# Minibinder substitutions against a peanut VHS domain-containing protein

The binder covers a mostly helical surface of a VHS domain-containing protein from Arachis hypogaea. An exposed tryptophan and an isoleucine form a hydrophobic patch there, bordered by charged side chains and a short loop.

Target sequence: MNCARRVNQRKGEEKKNTMASSSSSATVAVEKATSDLLMGPDWTMNIEICDSINSNHWQPKDVVKAVKKRIQHKSTKVQLLALTLLETMVKNCGDQVHFQIAERNILDEMIKIVRKKAHMQVRDKILILLDSWQEAFGGPGGKYPQYYWAYEELKMALIYVRPTAKGTFN

Starting binder, 81 residues: MPKFREIVEYIEELEKQGLSEEEISQRVRERLKELGITRKEAVKHLNSDEDVQKVMELYSDDPGDAESQAAGIALFLRLFE

The predicted pose of the binder on its target:
Amino acid sequence: MNCARRVNQRKGEEKKNTMASSSSSATVAVEKATSDLLMGPDWTMNIEICDSINSNHWQPKDVVKAVKKRIQHKSTKVQLLALTLLETMVKNCGDQVHFQIAERNILDEMIKIVRKKAHMQVRDKILILLDSWQEAFGGPGGKYPQYYWAYEELKMALIYVRPTAKGTFN
Amino acid sequence: MPKFREIVEYIEELEKQGLSEEEISQRVRERLKELGITRKEAVKHLNSDEDVQKVMELYSDDPGDAESQAAGIALFLRLFE
Repeated sequence: MNCARRVNQRKGEEKKNTMASSSSSATVAVEKATSDLLMGPDWTMNIEICDSINSNHWQPKDVVKAVKKRIQHKSTKVQLLALTLLETMVKNCGDQVHFQIAERNILDEMIKIVRKKAHMQVRDKILILLDSWQEAFGGPGGKYPQYYWAYEELKMALIYVRPTAKGTFN
Repeated sequence: MPKFREIVEYIEELEKQGLSEEEISQRVRERLKELGITRKEAVKHLNSDEDVQKVMELYSDDPGDAESQAAGIALFLRLFE
């Protein structure tokens, strides 16, 4: 009776530790690659994250979720590094990353950031990324029309919330 | 990487000859193999090596400044395919 309980508890702990360790290692890597202690993008770490996705060492959903959390960070530097990491993933990983982005959770967050008057550099980076993605992947006959719809929503958000103090609307 | 300076000079010479980007890429792929430069080795130097960064900049196709680096890296790493 006691041996059966210990075996069952060990199996549960090993499964939980394995899942937590795998998801935790992706989160830690993304946090390191987007640290506000960095002088600029760490391209080696960014590519190593992409390679971990492409080798099936990490699940794309776990990495994209971790990146979304860094895009939500209060630091403009962390946000910009996270957007650069996401751009790197789009350019170096195939459909498995596009599929996770097209599920809208991270696209909705990017639009939300624009709506709440985020720093101009963050808004301009988001605009550049969605413009590039909708053109490359979301146009007529494109596999990911979600990029087109998100880009149209982003343009509407910029029209209604873009500050006139910048002078671009004079 | 001293070997990568040779790649920079090779690309500059091929551009003077008026070769297309496709032809340059094919010859650079072969030259990388001849020099024994691996993708894994190049990835380790993306942040710090001036010659690696020069090759990445030559493959940048974005008119923006720093924003083209992700695109340039993606094109650069395809040289090792």

All structures and outcomes here are computed, and none has been checked by experiment. Each trial modifies the reference, the best design so far, beginning with the starting binder.

## Trial 1: Arg39→Lys and Ala70→Ser

Binder Arg39, in helix 3, forms a salt bridge with target Asp51, while Ala70, in helix 5, rests against target Trp43, Glu87 and Lys91. The variant is predicted to bind more weakly than the reference. Lys39 keeps the bridge, but Ser70 retains only Trp43. Reduced packing may be responsible, although either substitution could contribute.

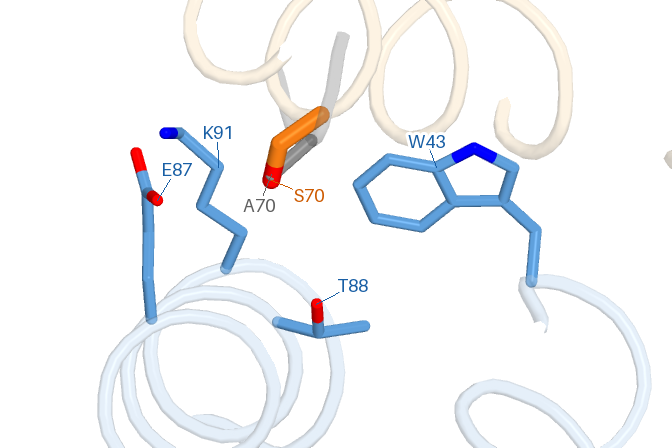
Ala70→Ser beside target Trp43, Glu87, Thr88 and Lys91, with the old side chain gray, the new one orange and target residues blue. Dashes in these pictures mark polar contacts in a single prediction; the discussion ignores those that don't recur across predictions.

## Trial 2: Ala74→Gly

Binder Ala74, in helix 5, grazes target Lys91 and Asn92. With glycine, the binder is expected to bind about as tightly. Gly74 still brushes Asn92, and the missing methyl group apparently contributes little.

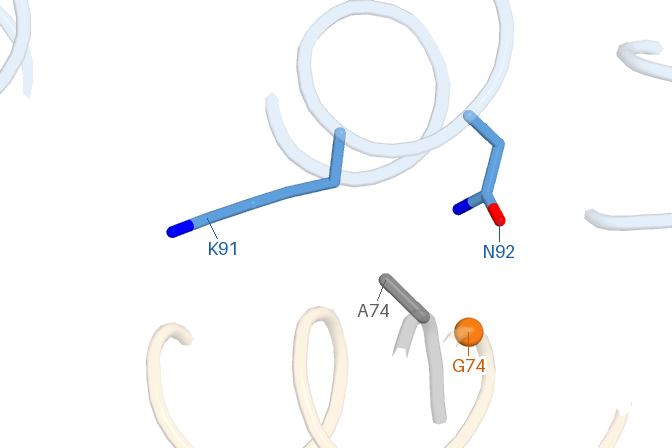
Ala74→Gly near target Lys91 and Asn92.

## Trial 3: Arg39→Ile and Leu77→Pro

Binder Arg39 pairs with target Asp51, and Leu77, in helix 5, lies against target Ile47. With both replaced, the predicted hold loosens greatly, and no reliable binding arrangement emerges. Isoleucine cannot form a salt bridge and proline tends to disrupt helices, so either could be at fault.

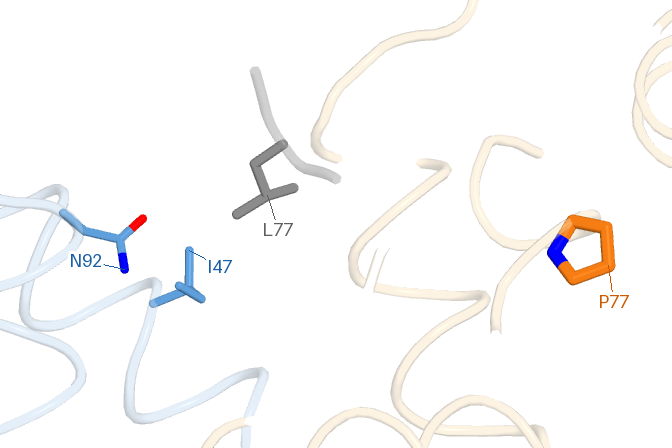
Leu77→Pro, overlaid on the reference pose, with target Ile47 and Asn92.

## Trial 4: Val52→Leu and Ala66→Glu

Neither binder Val52, in helix 4, nor Ala66, in helix 5, touches the target consistently. Modelled binding moves upward, and this variant becomes the reference. Leu52 makes no lasting contact, whereas Glu66 reaches target Pro41. That added packing is a plausible cause, though the substitutions are not tested separately.

Binder Asn47 also trades its hydrogen bond with target Asp42 for more backbone bonding. The same shift occurs in trials 1 and 2, so it is unlikely to explain the gain.

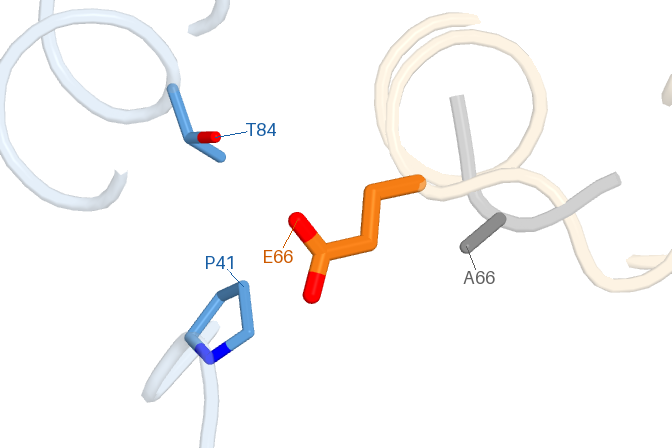
Ala66→Glu beside target Pro41 and Thr84.

## Trial 5: Arg39→Asn

This time binder Arg39, the partner of target Asp51, changes alone. The variant is likely a much looser binder than the reference. The model cannot place it with confidence, suggesting that a short, neutral amide is no substitute for a long, positive side chain.

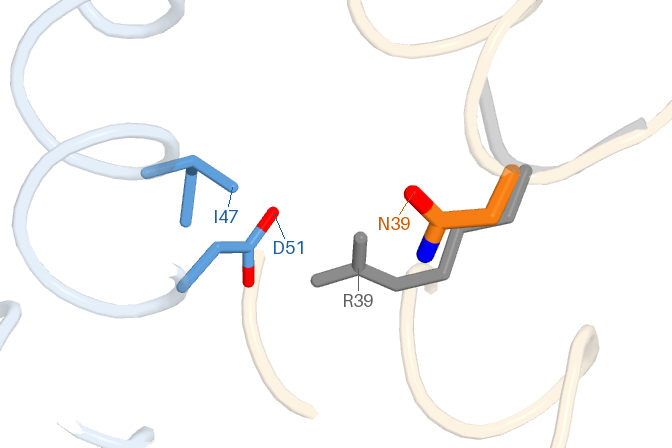
Arg39→Asn, overlaid on the reference pose, with target Ile47 and Asp51.

## Trial 6: Ile73→Phe

Binder Ile73, in helix 5, sits against target Trp43 and Ile47. The phenylalanine variant is predicted to associate far less readily. Phe73 keeps Trp43 but loses Ile47, while binder Glu66 and Ala70 lose target Pro41 and Trp43, respectively. The rigid ring probably fits poorly and disturbs packing along the helix.

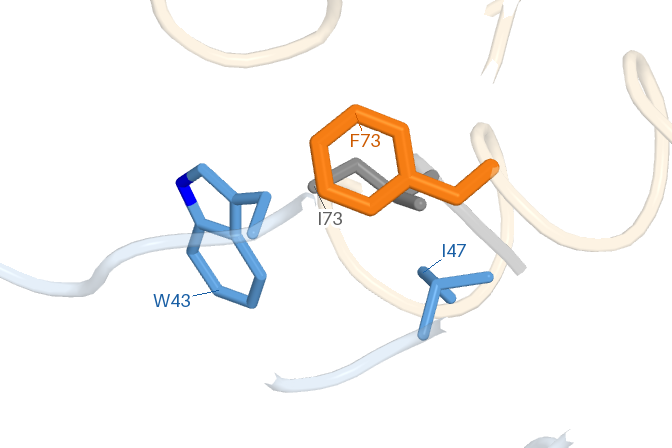
Ile73→Phe beside target Trp43 and Ile47.

## Trial 7: Asn47→Tyr and Gln69→Val

Binder Asn47, in a loop, hydrogen-bonds to the backbone of target Pro41, Trp43 and Thr44 and touches Asp42 and Trp43. Gln69, in helix 5, also meets that tryptophan. Predicted binding is far weaker, with no dependable pose. Tyrosine may be too bulky to reproduce the amide's bonds, but valine's share of the loss is unknown.

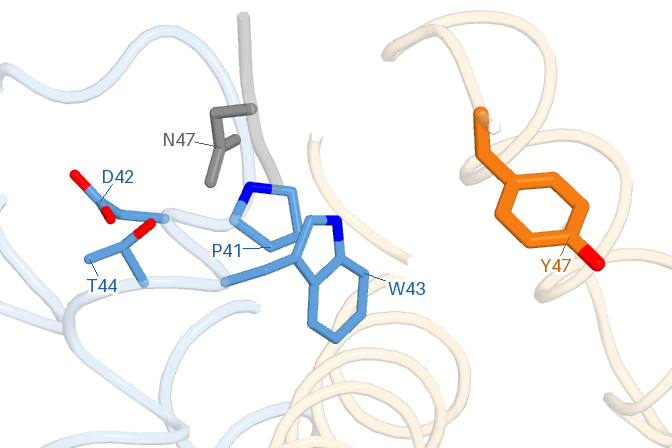
Asn47→Tyr, overlaid on the reference pose, with target Pro41, Asp42, Trp43 and Thr44.

## Trial 8: Ala71→Lys

Binder Ala71, in helix 5, contacts target Lys91. With lysine, the binder is expected to bind about as well as the reference. Lys71 keeps the contact, and its flexibility may let the positive charges stay apart.

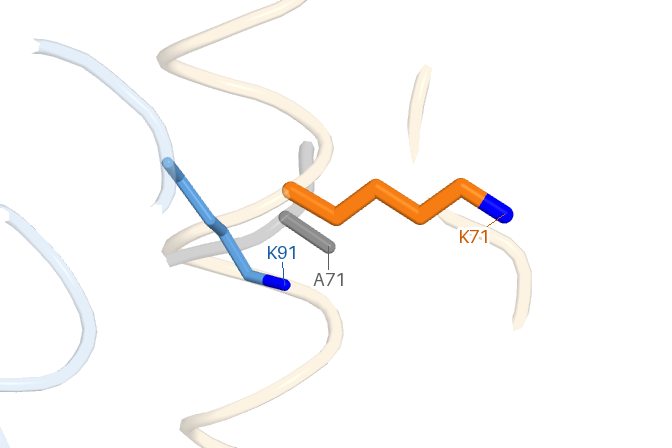
Ala71→Lys beside target Lys91.

## Trial 9: Ala74→Arg

Binder Ala74 only skims target Lys91 and Asn92. Once arginine is present, the modelled hold loosens sharply. Arg74 presses against Lys91, bringing like charges close. Repulsion, perhaps with crowding, is the likely reason.

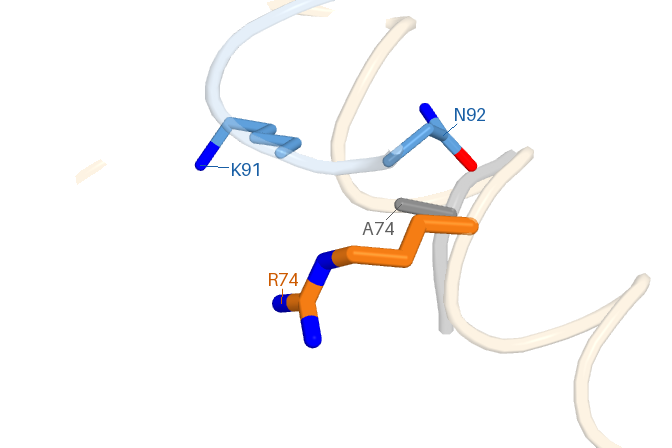
Ala74→Arg beside target Lys91 and Asn92.

## Trial 10: Asn47→Ile

Binder Asn47, which bonds to the target backbone around Trp43, now changes alone. Computed binding drops steeply, and the complex has no trustworthy arrangement. Isoleucine is similar in size but has no side-chain hydrogen-bonding groups, which points to a need for polarity here.

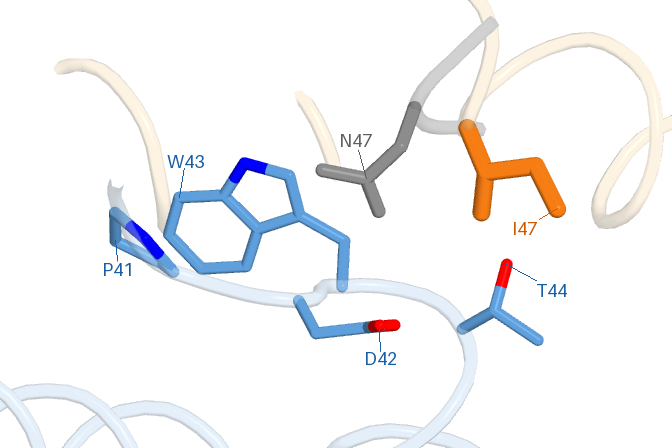
Asn47→Ile, overlaid on the reference pose, with target Pro41, Asp42, Trp43 and Thr44.

## Trial 11: Asn47→Ser and Ala74→Phe

Binder Asn47 engages target Pro41 through Thr44, while Ala74 lightly touches target Lys91 and Asn92. This pair likely binds far more loosely than the reference.

Ser47 hydrogen-bonds to target Asp42, Trp43 and Thr44 but misses Pro41, and Phe74 leans on Lys91. Binder Leu46 gains a backbone bond to Thr44, while binder Val43 and Ala70 lose packing against Thr44 and Glu87, respectively. The shorter serine or the bulky ring could be shifting the fit.

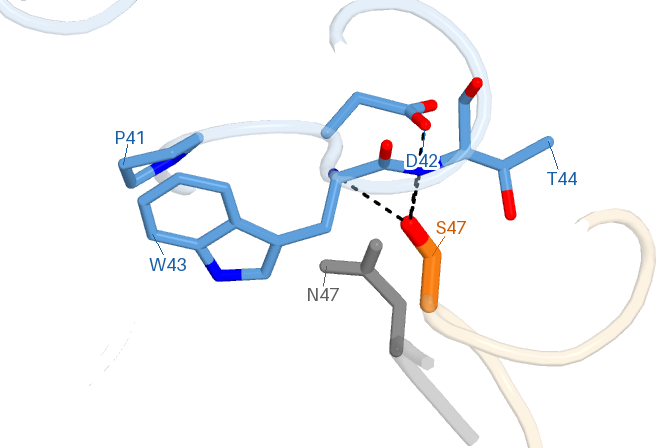
Asn47→Ser beside target Pro41, Asp42, Trp43 and Thr44.

## Trial 12: Glu67→Thr

Binder Glu67, in helix 5, lies against target Glu87 and Ile128. The threonine variant is predicted to associate more readily and becomes the reference. Thr67 gives up Ile128 but stays against Glu87 and hydrogen-bonds to both Glu87 and Lys125. A hydroxyl can donate and accept hydrogen bonds, which probably suits this mixed-charge site better than a carboxylate beside another glutamate.

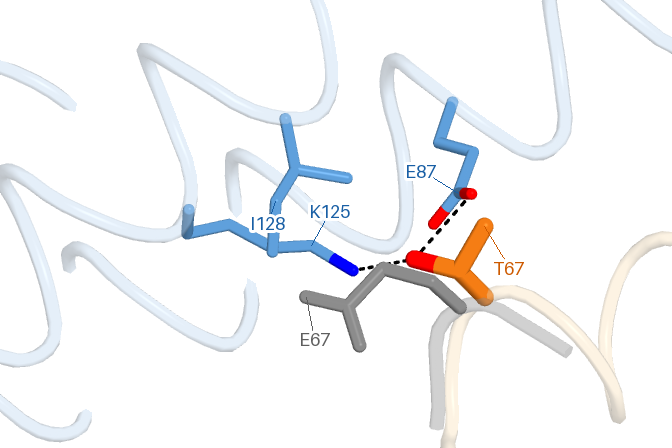
Glu67→Thr beside target Glu87, Lys125 and Ile128.

## Trial 13: Ala71→Met

In the current reference, binder Ala71 makes only slight contact with target Lys91. The methionine variant and the reference are predicted to bind about equally. Met71 packs more fully against Lys91 without evident benefit, suggesting a permissive position at the rim.

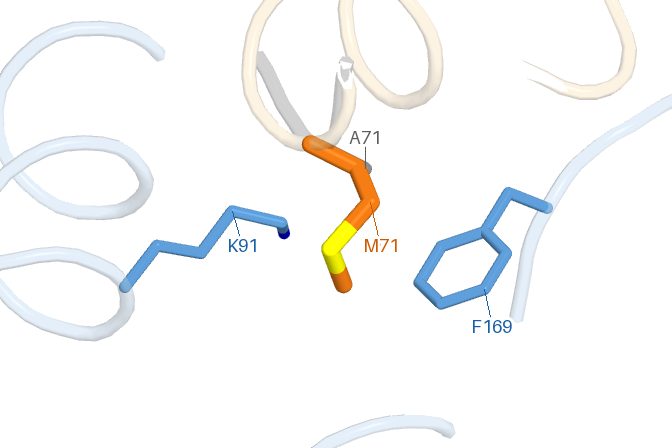
Ala71→Met near target Lys91 and Phe169.

## Trial 14: Val43→Ala

Binder Val43, in helix 3, nestles against target Thr44 and Ile47, and its backbone hydrogen-bonds to Thr44. With alanine, the binder is expected to bind far less tightly, and its placement becomes uncertain. Alanine could still make the backbone bond, so the lost side-chain packing probably matters.

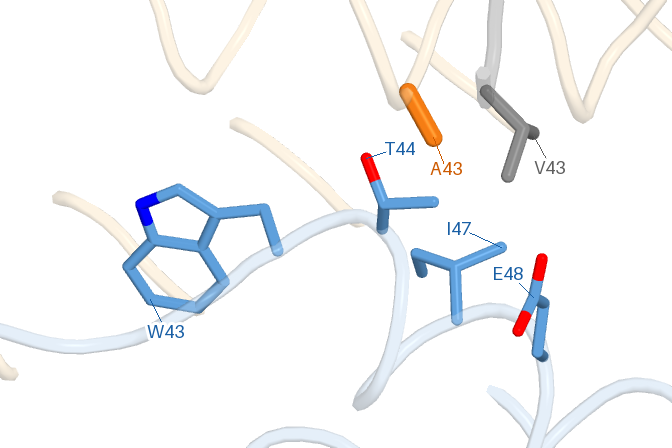
Val43→Ala beside target Trp43, Thr44, Ile47 and Glu48.

## Trial 15: Val43→Glu and Ala74→Arg

Binder Val43 contacts target Thr44 and Ile47, while Ala74 borders target Lys91 and Asn92. With both substitutions, the predicted hold slackens greatly and no convincing pose remains. Glutamate would bring charge to a hydrophobic contact, but Arg74 is already costly alone in trial 9, so the effect of Glu43 is unresolved.

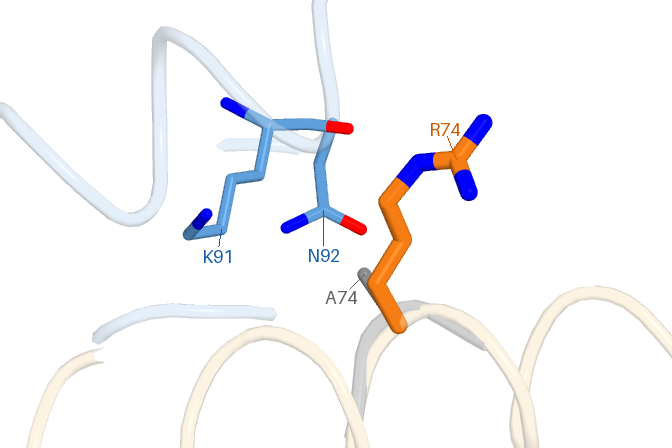
Ala74→Arg, overlaid on the reference pose, with target Lys91 and Asn92.

## Trial 16: Val43→Asn

Binder Val43, seated on target Thr44 and Ile47, becomes a polar residue of similar size. Modelled binding falls far below the reference. Asn43 preserves the packing partners and the backbone bond, although binder Asn47 no longer packs against target Trp43. These contacts hardly explain so large a loss. Burying an amide against a nonpolar surface may be the cost.

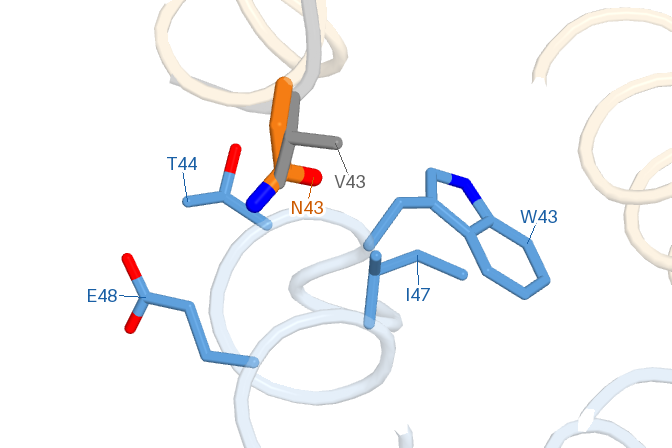
Val43→Asn beside target Trp43, Thr44, Ile47 and Glu48.

## Trial 17: Ser25→Asn

Binder Ser25, in helix 2, has no persistent target contact. The variant is likely on par with the reference in binding. Asn25 also stays clear of the target, as fits a position outside the interface.

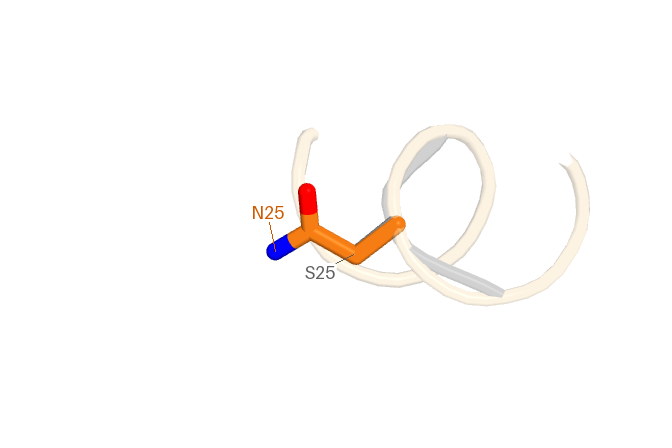
Ser25→Asn, with no target residue close enough to draw.

## The final design

The best design is the trial 12 variant, carrying Val52→Leu, Ala66→Glu and Glu67→Thr. It is predicted to bind far better than the starting binder, with a confidently modelled interface. In this complex, binder Glu66 also hydrogen-bonds to target Thr84, and binder Arg78 to the backbone of target Lys91.

Final sequence: MPKFREIVEYIEELEKQGLSEEEISQRVRERLKELGITRKEAVKHLNSDEDLQKVMELYSDDPGDETSQAAGIALFLRLFE

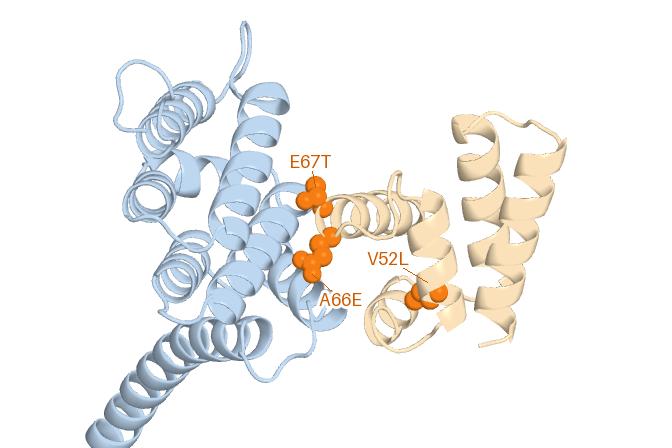
The final complex, with the target pale blue, the binder pale orange and side chains that differ from the start as orange spheres.

## What this target wants from a binder

The predictions favor close-fitting aliphatic side chains over target Trp43, Thr44 and Ile47. Binder Val43 and Ile73 supply these, alongside Leu46, Ala70 and Leu77, which are not tested individually. Smaller or polar residues at binder position 43 are disfavored, as is phenylalanine at 73.

Around that patch, the predictions favor specific polar partners: binder Arg39 for target Asp51, Asn47 for the backbone around target Trp43, and Thr67 for target Glu87 and Lys125. Glu66 appears useful beside target Pro41 and Thr84, though its benefit cannot be separated from that of Leu52.

Binder position 74 is best kept small, while 71 tolerates lysine or methionine and 25 accepts asparagine. The modelled results argue against removing the positive charge at binder position 39, putting a hydrophobic residue at 47, or placing arginine at 74 beside target Lys91.